The surface this binder covers is a patch of helices and neighboring loops, with greasy side chains lying among charged and polar ones. It belongs to an archaeal protein containing a ribosomal protein eL8/eL30/eS12/Gadd45 domain. The binding effects described here, like the structures behind them, are computed rather than measured.

The target sequence: MAKKKDVGEELKVLRQKVQDGKAIVGKERVLKQLKSGTLSKVFLSSNCPEKVKEDIQYYAQLAKIPVIELEQNNVELGLFCKKNYFISVVGSIGE

The starting binder, a nanobody: EVQLVESGGGLVQAGGSLRLSCVASGITLDDSINAWYRQPPGNERDWVATIFEGRTYYADSVKGRFTVSRDNAKNTLYLQMNSLEPEDTATYYCWDIEEYIWGQGTLVTVSS

Backbone model:
């Protein structure tokens, strides 16, 4: 299905970025990197706070960076990024 | 084709138990993040439990009553549900984050 393929393929790329140490986790770090222009994509958990989502979407739009909103919550995204804490925002560095 | 197929749902009295199964085909579950979600009638889908590399995580509402597990040899995800309550009534869905897919769901109805 089209939506399954699109998000699933993006997550496979993110998994490689996590393994390569090229995933930026956390609102503050992702916002900083959006302003400096080194990110290629941003991922948001389903329970990302609305104000955080609005800030991320604003700067991502200015940087022309896609924002992918997941159906998974911050527990699952944290696990995907191999962290012991919950993560609502993840950015991937370059291609 | 990648598929997740849930089974084991049904009608059960409050205080009872059920075990749900989710059989995967077209993918291998053993290195993925898998979860159970549920959708109560007329409501949005809620997270229930997640398993990754033998570590398990639960929503507060089911902690201590539900257990998620995985049998990698059978490529099957399980949800053991004990001490069921009417509030647990929902369609239960299996989920795989890497393939970003849902199963078709299995209905659990808990009657008082």
């Amino acid at each position: 299905m089209a939506k399954k393929k699109d998000v699933g393929e993006e997550l496979k790329v993110l998994r490689q970025k996590v393994q390569d140490g090229k995933a930026i986790v956390g609102k503050e770090r992702v916002l900083k990197q959006l302003k400096s222009g080194t990110l290629s994509k941003v991922f948001l958990s389903s329970n990302c706070p609305e104000k955080v989502k609005e800030d991320i979407q604003y700067y991502a739009q200015l940087a022309k960076i896609p924002v992918i909103e997941l159906e998974q919550n911050n527990v699952e995204l944290g696990l995907f990024c191999k962290k012991n804490y919950f993560i609502s925002v993840v950015g991937s560095i370059g291609e | 084709e990648v598929q997740l197929v849930e089974s084991g749902g049904g009608l059960v009295q409050a205080g009872g138990s059920l075990r749900l199964s989710c059989v995967a085909s077209g993918i291998t579950l053993d290195d993925s993040i898998n979860a159970w979600y549920r959708q109560p009638p007329g409501n949005e889908r809620d997270w229930v439990a997640t398993i990754f590399e033998g570590r398990t995580y639960y929503a507060d509402s089911v902690k201590g009553r539900f257990t998620v597990s995985r049998d990698n040899a059978k490529n099957t995800l399980y949800l053991q549900m004990n001490s069921l309550e009417p509030e647990d009534t929902a369609t239960y869905y299996c989920w795989d984050i890497e393939e970003y897919i849902w199963g078709q769901g299995t209905l659990v109805t808990v009657s008082s």

Residues are numbered sequentially along each chain, not by an antibody scheme. The starting nanobody is the current lead at the outset, although it cannot be placed on the target with confidence.

What happens when Glu99→Leu removes a charge from the binder's CDR3 loop? The mutation is predicted to impair binding. Neither version settles into a reliable position, so no contact can explain the loss.

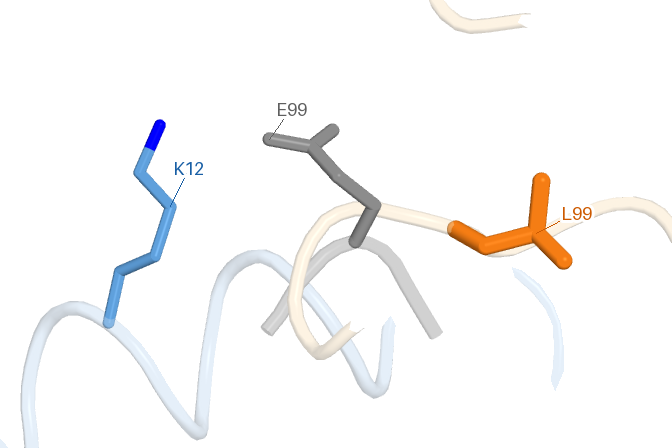
Glu99→Leu near target Lys12, with the old side chain in gray, the new one in orange and the target in blue. Only one of the repeated predictions is pictured each time, with dashes for its possible hydrogen bonds; the text goes by what most predictions agree on, which may be fewer bonds.

How about Trp95→Leu, also in CDR3? Predicted binding is impaired. A broad aromatic ring gives way to a smaller side chain, but with both placements uncertain, the cause stays open.

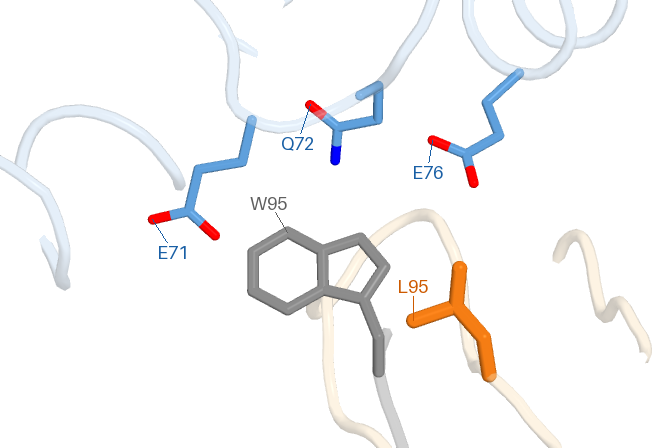
Trp95→Leu beside target Glu71, Gln72 and Glu76.

Does Asp31→Ser in CDR1 make a difference? It is predicted to leave binding about the same. With or without this charge, the docking remains unresolved, and the starting sequence stays.

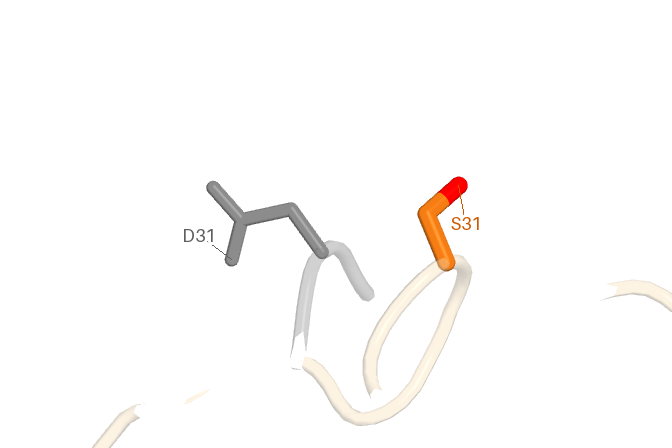
Asp31→Ser, with no target residue close enough to draw.

What does Asn34→Leu do, further along CDR1? It is predicted to improve binding, and this design becomes the current lead. The nanobody now takes a definite position, yet Leu34 makes no consistent contact with the target. Replacing a polar amide with a hydrophobic group may help indirectly, perhaps by steadying the binder's own structure.

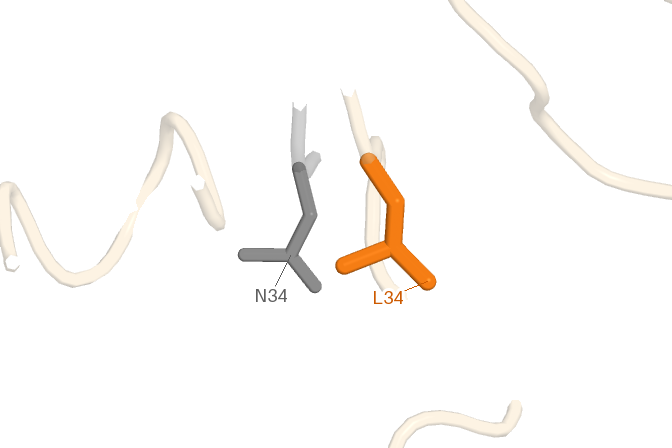
Asn34→Leu, with no target residue within drawing range.

What follows from Tyr100→His in CDR3? Binding is predicted to improve, and the mutation is carried forward. Tyr100 lies against target Glu71 and hydrogen-bonds to it, whereas the smaller histidine rests against target Gly8. The contacts do not explain why this trade helps, but they suggest that this hydrogen bond is dispensable.

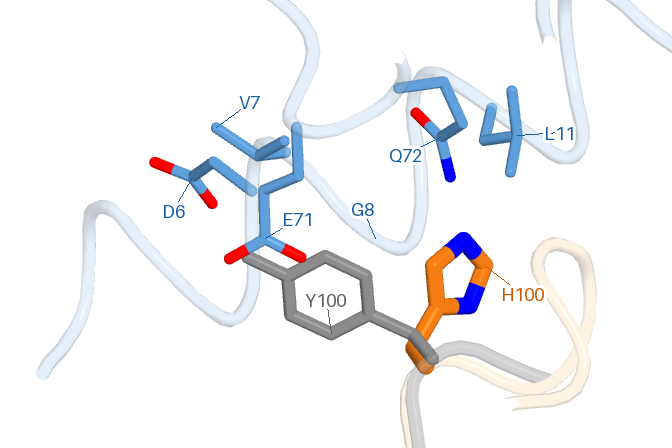
Tyr100→His among target Asp6, Val7, Gly8, Leu11, Glu71 and Gln72.

What if Thr56→Ile in CDR2 and Ile101→Glu in CDR3 come together? The pair is predicted to improve binding, so both join Leu34 and His100 in the current lead. Neither position touches the target consistently before or after, and His100 loses its contact with Gly8. The gain has no visible source at the interface, and neither mutation can be credited alone.

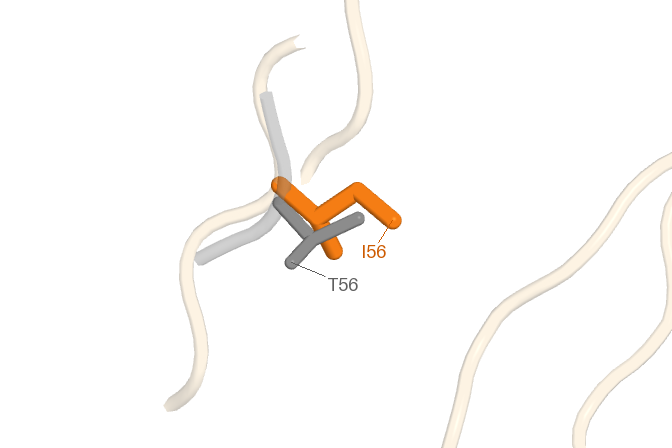
Thr56→Ile, with no target residue near enough to show.

How does Tyr57→Thr fare in CDR2? The prediction is that it impairs binding. The tyrosine spans Val75, Leu79 and Phe86, a hydrophobic cluster on the target, while threonine reaches only Val75. Binder His100 picks up contacts with target Lys4 and Gly8, but these apparently cannot make up for the lost ring. Tyr57 stays.

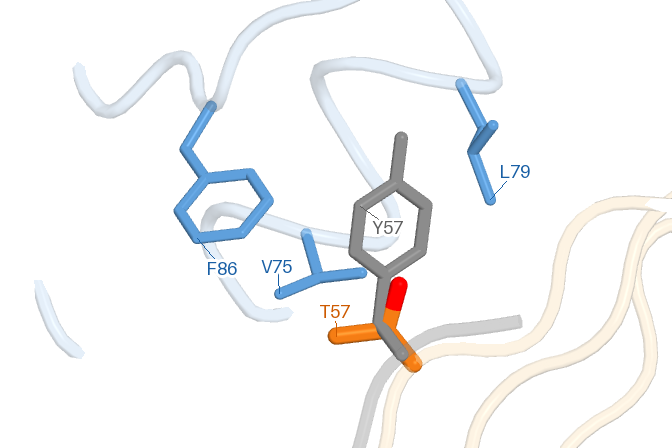
Tyr57→Thr facing target Val75, Leu79 and Phe86.

And Tyr57→Ile, with a purely hydrocarbon side chain? It is predicted to impair binding sharply. Isoleucine keeps Val75 and Leu79 but misses Phe86, suggesting that the cluster favors the reach and flat face of a ring. The contacts do not explain why it fares worse than threonine.

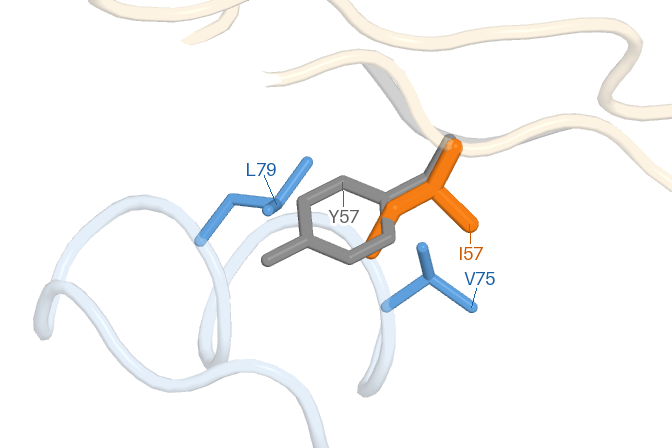
Tyr57→Ile with target Val75 and Leu79, the old binder overlaid on the new pose.

What comes of Glu98→Phe in CDR3? Predicted binding is greatly impaired. Glu98 lies against target Leu11 and Phe80 and forms a salt bridge with target Arg15. Phenylalanine touches all three but cannot pair with the arginine's positive charge. The lost salt bridge is the likely cost, although the ring's bulk may add to it.

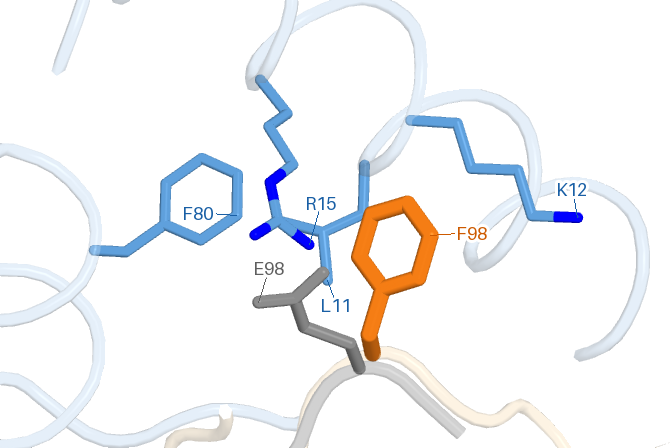
Glu98→Phe beside target Leu11, Lys12, Arg15 and Phe80.

Next door in CDR3, what is the effect of Ile97→Val? This mutation is predicted to impair binding. Ile97 nestles against target Gln72 and Glu76 and makes a backbone hydrogen bond to Gln72. Valine, one carbon shorter, retains that bond and the Glu76 contact but no longer fits snugly against Gln72. Binder Glu98 also loses touch with Leu11, so a small gap may loosen the neighboring part of the loop.

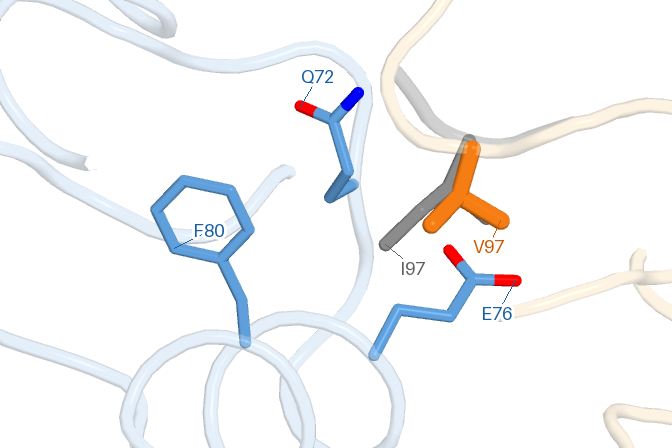
Ile97→Val near target Gln72, Glu76 and Phe80.

Where does Ile97→Ala lead? To a prediction of severely impaired binding. The nanobody can no longer be placed reliably. Alanine has the same backbone groups available to bond with Gln72, so the isoleucine side chain probably helps hold the loop where that bond can form.

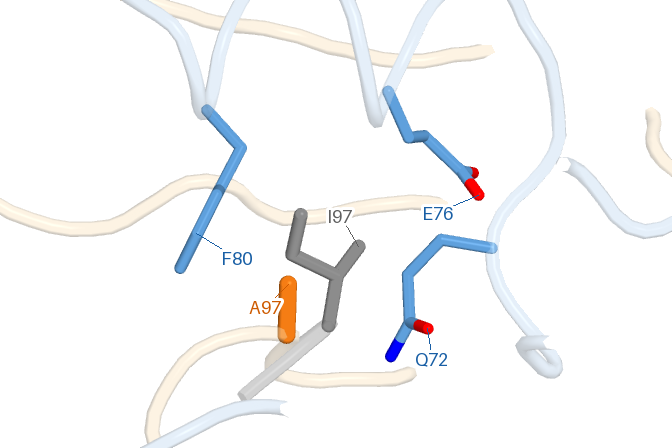
Ile97→Ala overlaid on the earlier design's pose, near target Gln72, Glu76 and Phe80.

What about Ala35→Phe in CDR1 combined with Tyr57→Arg in CDR2? Together they are predicted to impair binding heavily, and the docking becomes uncertain. In the current lead, Ala35 just grazes target Glu76 and Tyr57 covers the hydrophobic cluster. Phenylalanine might crowd the interface, and arginine might bring an unwelcome charge to the cluster, but the two effects cannot be separated.

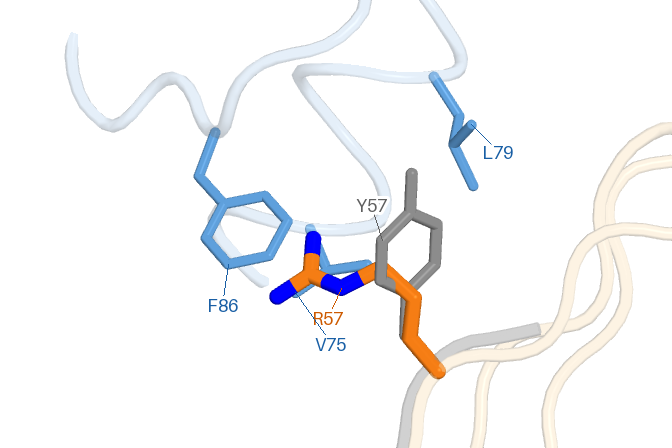
Tyr57→Arg overlaid on the earlier design's pose, near target Val75, Leu79 and Phe86.

How is Thr50→Leu received in CDR2? It is predicted to impair binding substantially. Thr50 sits against target Glu76 and hydrogen-bonds to it, while the leucine design has no dependable placement. Leucine is larger and lacks a hydroxyl, so it plausibly crowds the carboxylate while depriving it of a partner.

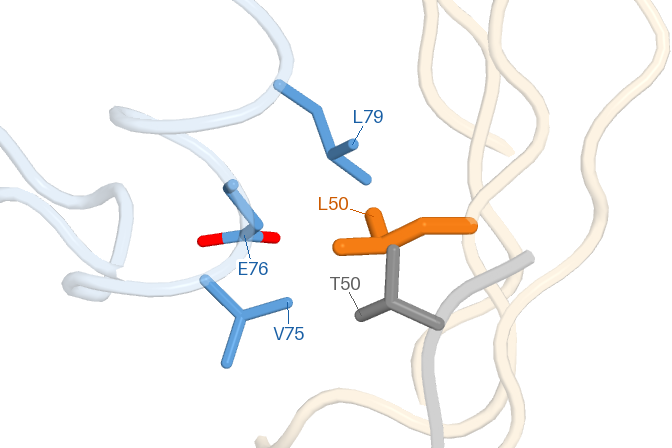
Thr50→Leu beside target Val75, Glu76 and Leu79.

What does Arg55→Gly bring to the same loop? Binding is predicted to be strongly impaired. Arg55 hydrogen-bonds to the backbone of target Lys83, and with glycine the binder's position is in doubt. Losing that bond may release an anchor, and glycine's flexibility could also unsettle CDR2.

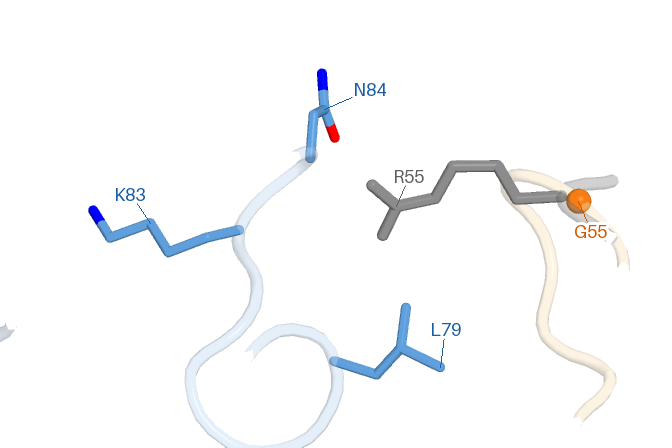
Arg55→Gly near target Leu79, Lys83 and Asn84.

Back in CDR3, how does the small, polar substitution Ile97→Ser perform? It is predicted to impair binding badly, leaving no clear binding arrangement. Although target Gln72 and Glu76 are polar, a hydroxyl seems to be no substitute for the isoleucine's close fit against them.

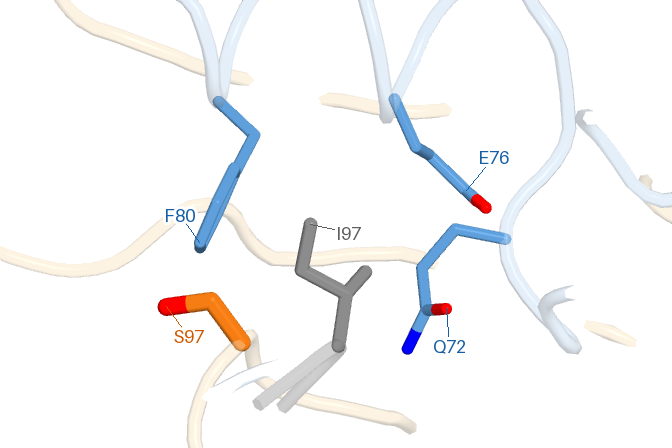
Ile97→Ser overlaid on the earlier design's pose, near target Gln72, Glu76 and Phe80.

And Ile97→Leu, the same atoms differently branched? Here the prediction is greatly impaired binding. Leucine preserves the backbone bond to Gln72 and the contacts with Gln72 and Glu76, and even reaches target Phe80, so the contacts do not account for the loss. Taken with valine, alanine and serine, the result suggests that both isoleucine's size and its branching next to the backbone matter.

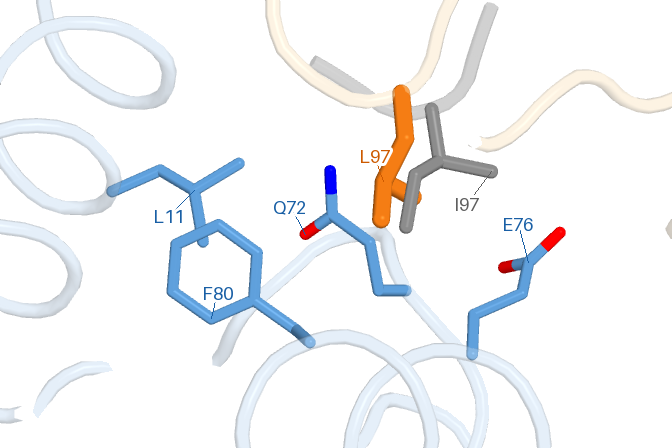
Ile97→Leu among target Leu11, Gln72, Glu76 and Phe80.

What does Tyr57→Leu do in CDR2? It is predicted to impair binding severely. Where tyrosine bridges target Val75, Leu79 and Phe86, leucine yields no trustworthy placement at all. As with isoleucine, hydrophobicity alone appears insufficient without the ring.

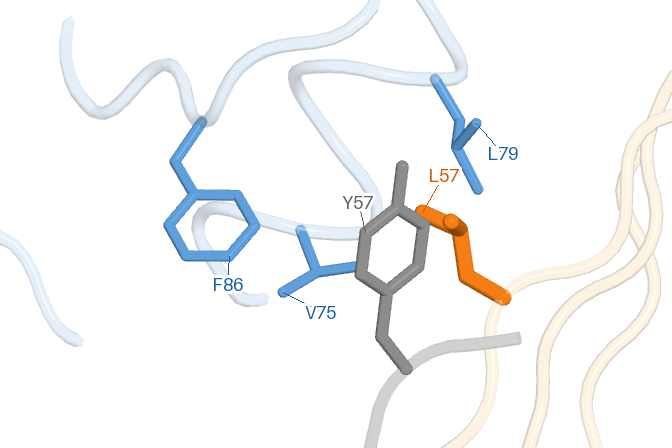
Tyr57→Leu facing target Val75, Leu79 and Phe86.

The best design overall is therefore the one carrying Asn34→Leu, Thr56→Ile, Tyr100→His and Ile101→Glu. It is predicted to bind far better than the starting nanobody, and its interface is modelled with confidence.

Its sequence: EVQLVESGGGLVQAGGSLRLSCVASGITLDDSILAWYRQPPGNERDWVATIFEGRIYYADSVKGRFTVSRDNAKNTLYLQMNSLEPEDTATYYCWDIEEHEWGQGTLVTVSS

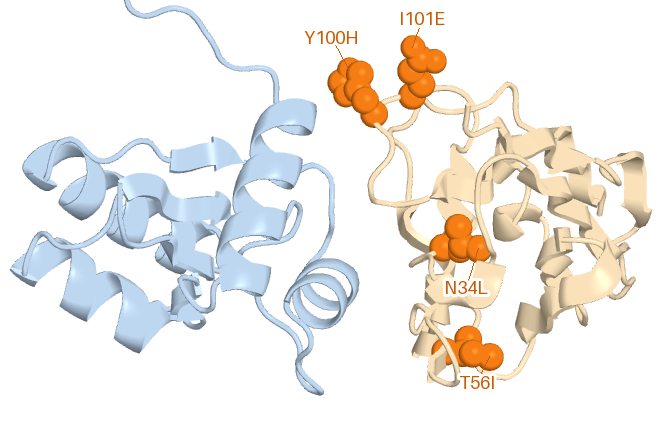
The final complex, with the target in pale blue, the binder in pale orange and the side chains that differ from the start as orange spheres.

So what does this target want from a binder? The predictions favor broad cover for its hydrophobic residues. Binder Tyr57 spans Val75, Leu79 and Phe86, supported by Ile33 on Leu79 and Phe80, Phe52 on Leu79 and framework Trp47 on Val75. They also favor matched polar partners: hydroxyls from Thr50 and framework Tyr37 for Glu76, the negative charge of Glu98 for Arg15, and Arg55 for the backbone of Lys83. In CDR3, isoleucine is the preferred shape at position 97, against Gln72 and Glu76, while Trp95 covers Glu71 and Gln72. The roles of Ile33, Tyr37, Trp47 and Phe52 rest on modelled contacts alone.

The predictions argue against removing the ring at 57, shrinking or rebranching the side chain at 97, putting hydrophobic bulk at 50 or 98, and using glycine at 55. The predicted gains come instead from positions with no steady target contact in the final design, which favors preserving the contact residues and varying the ones around them.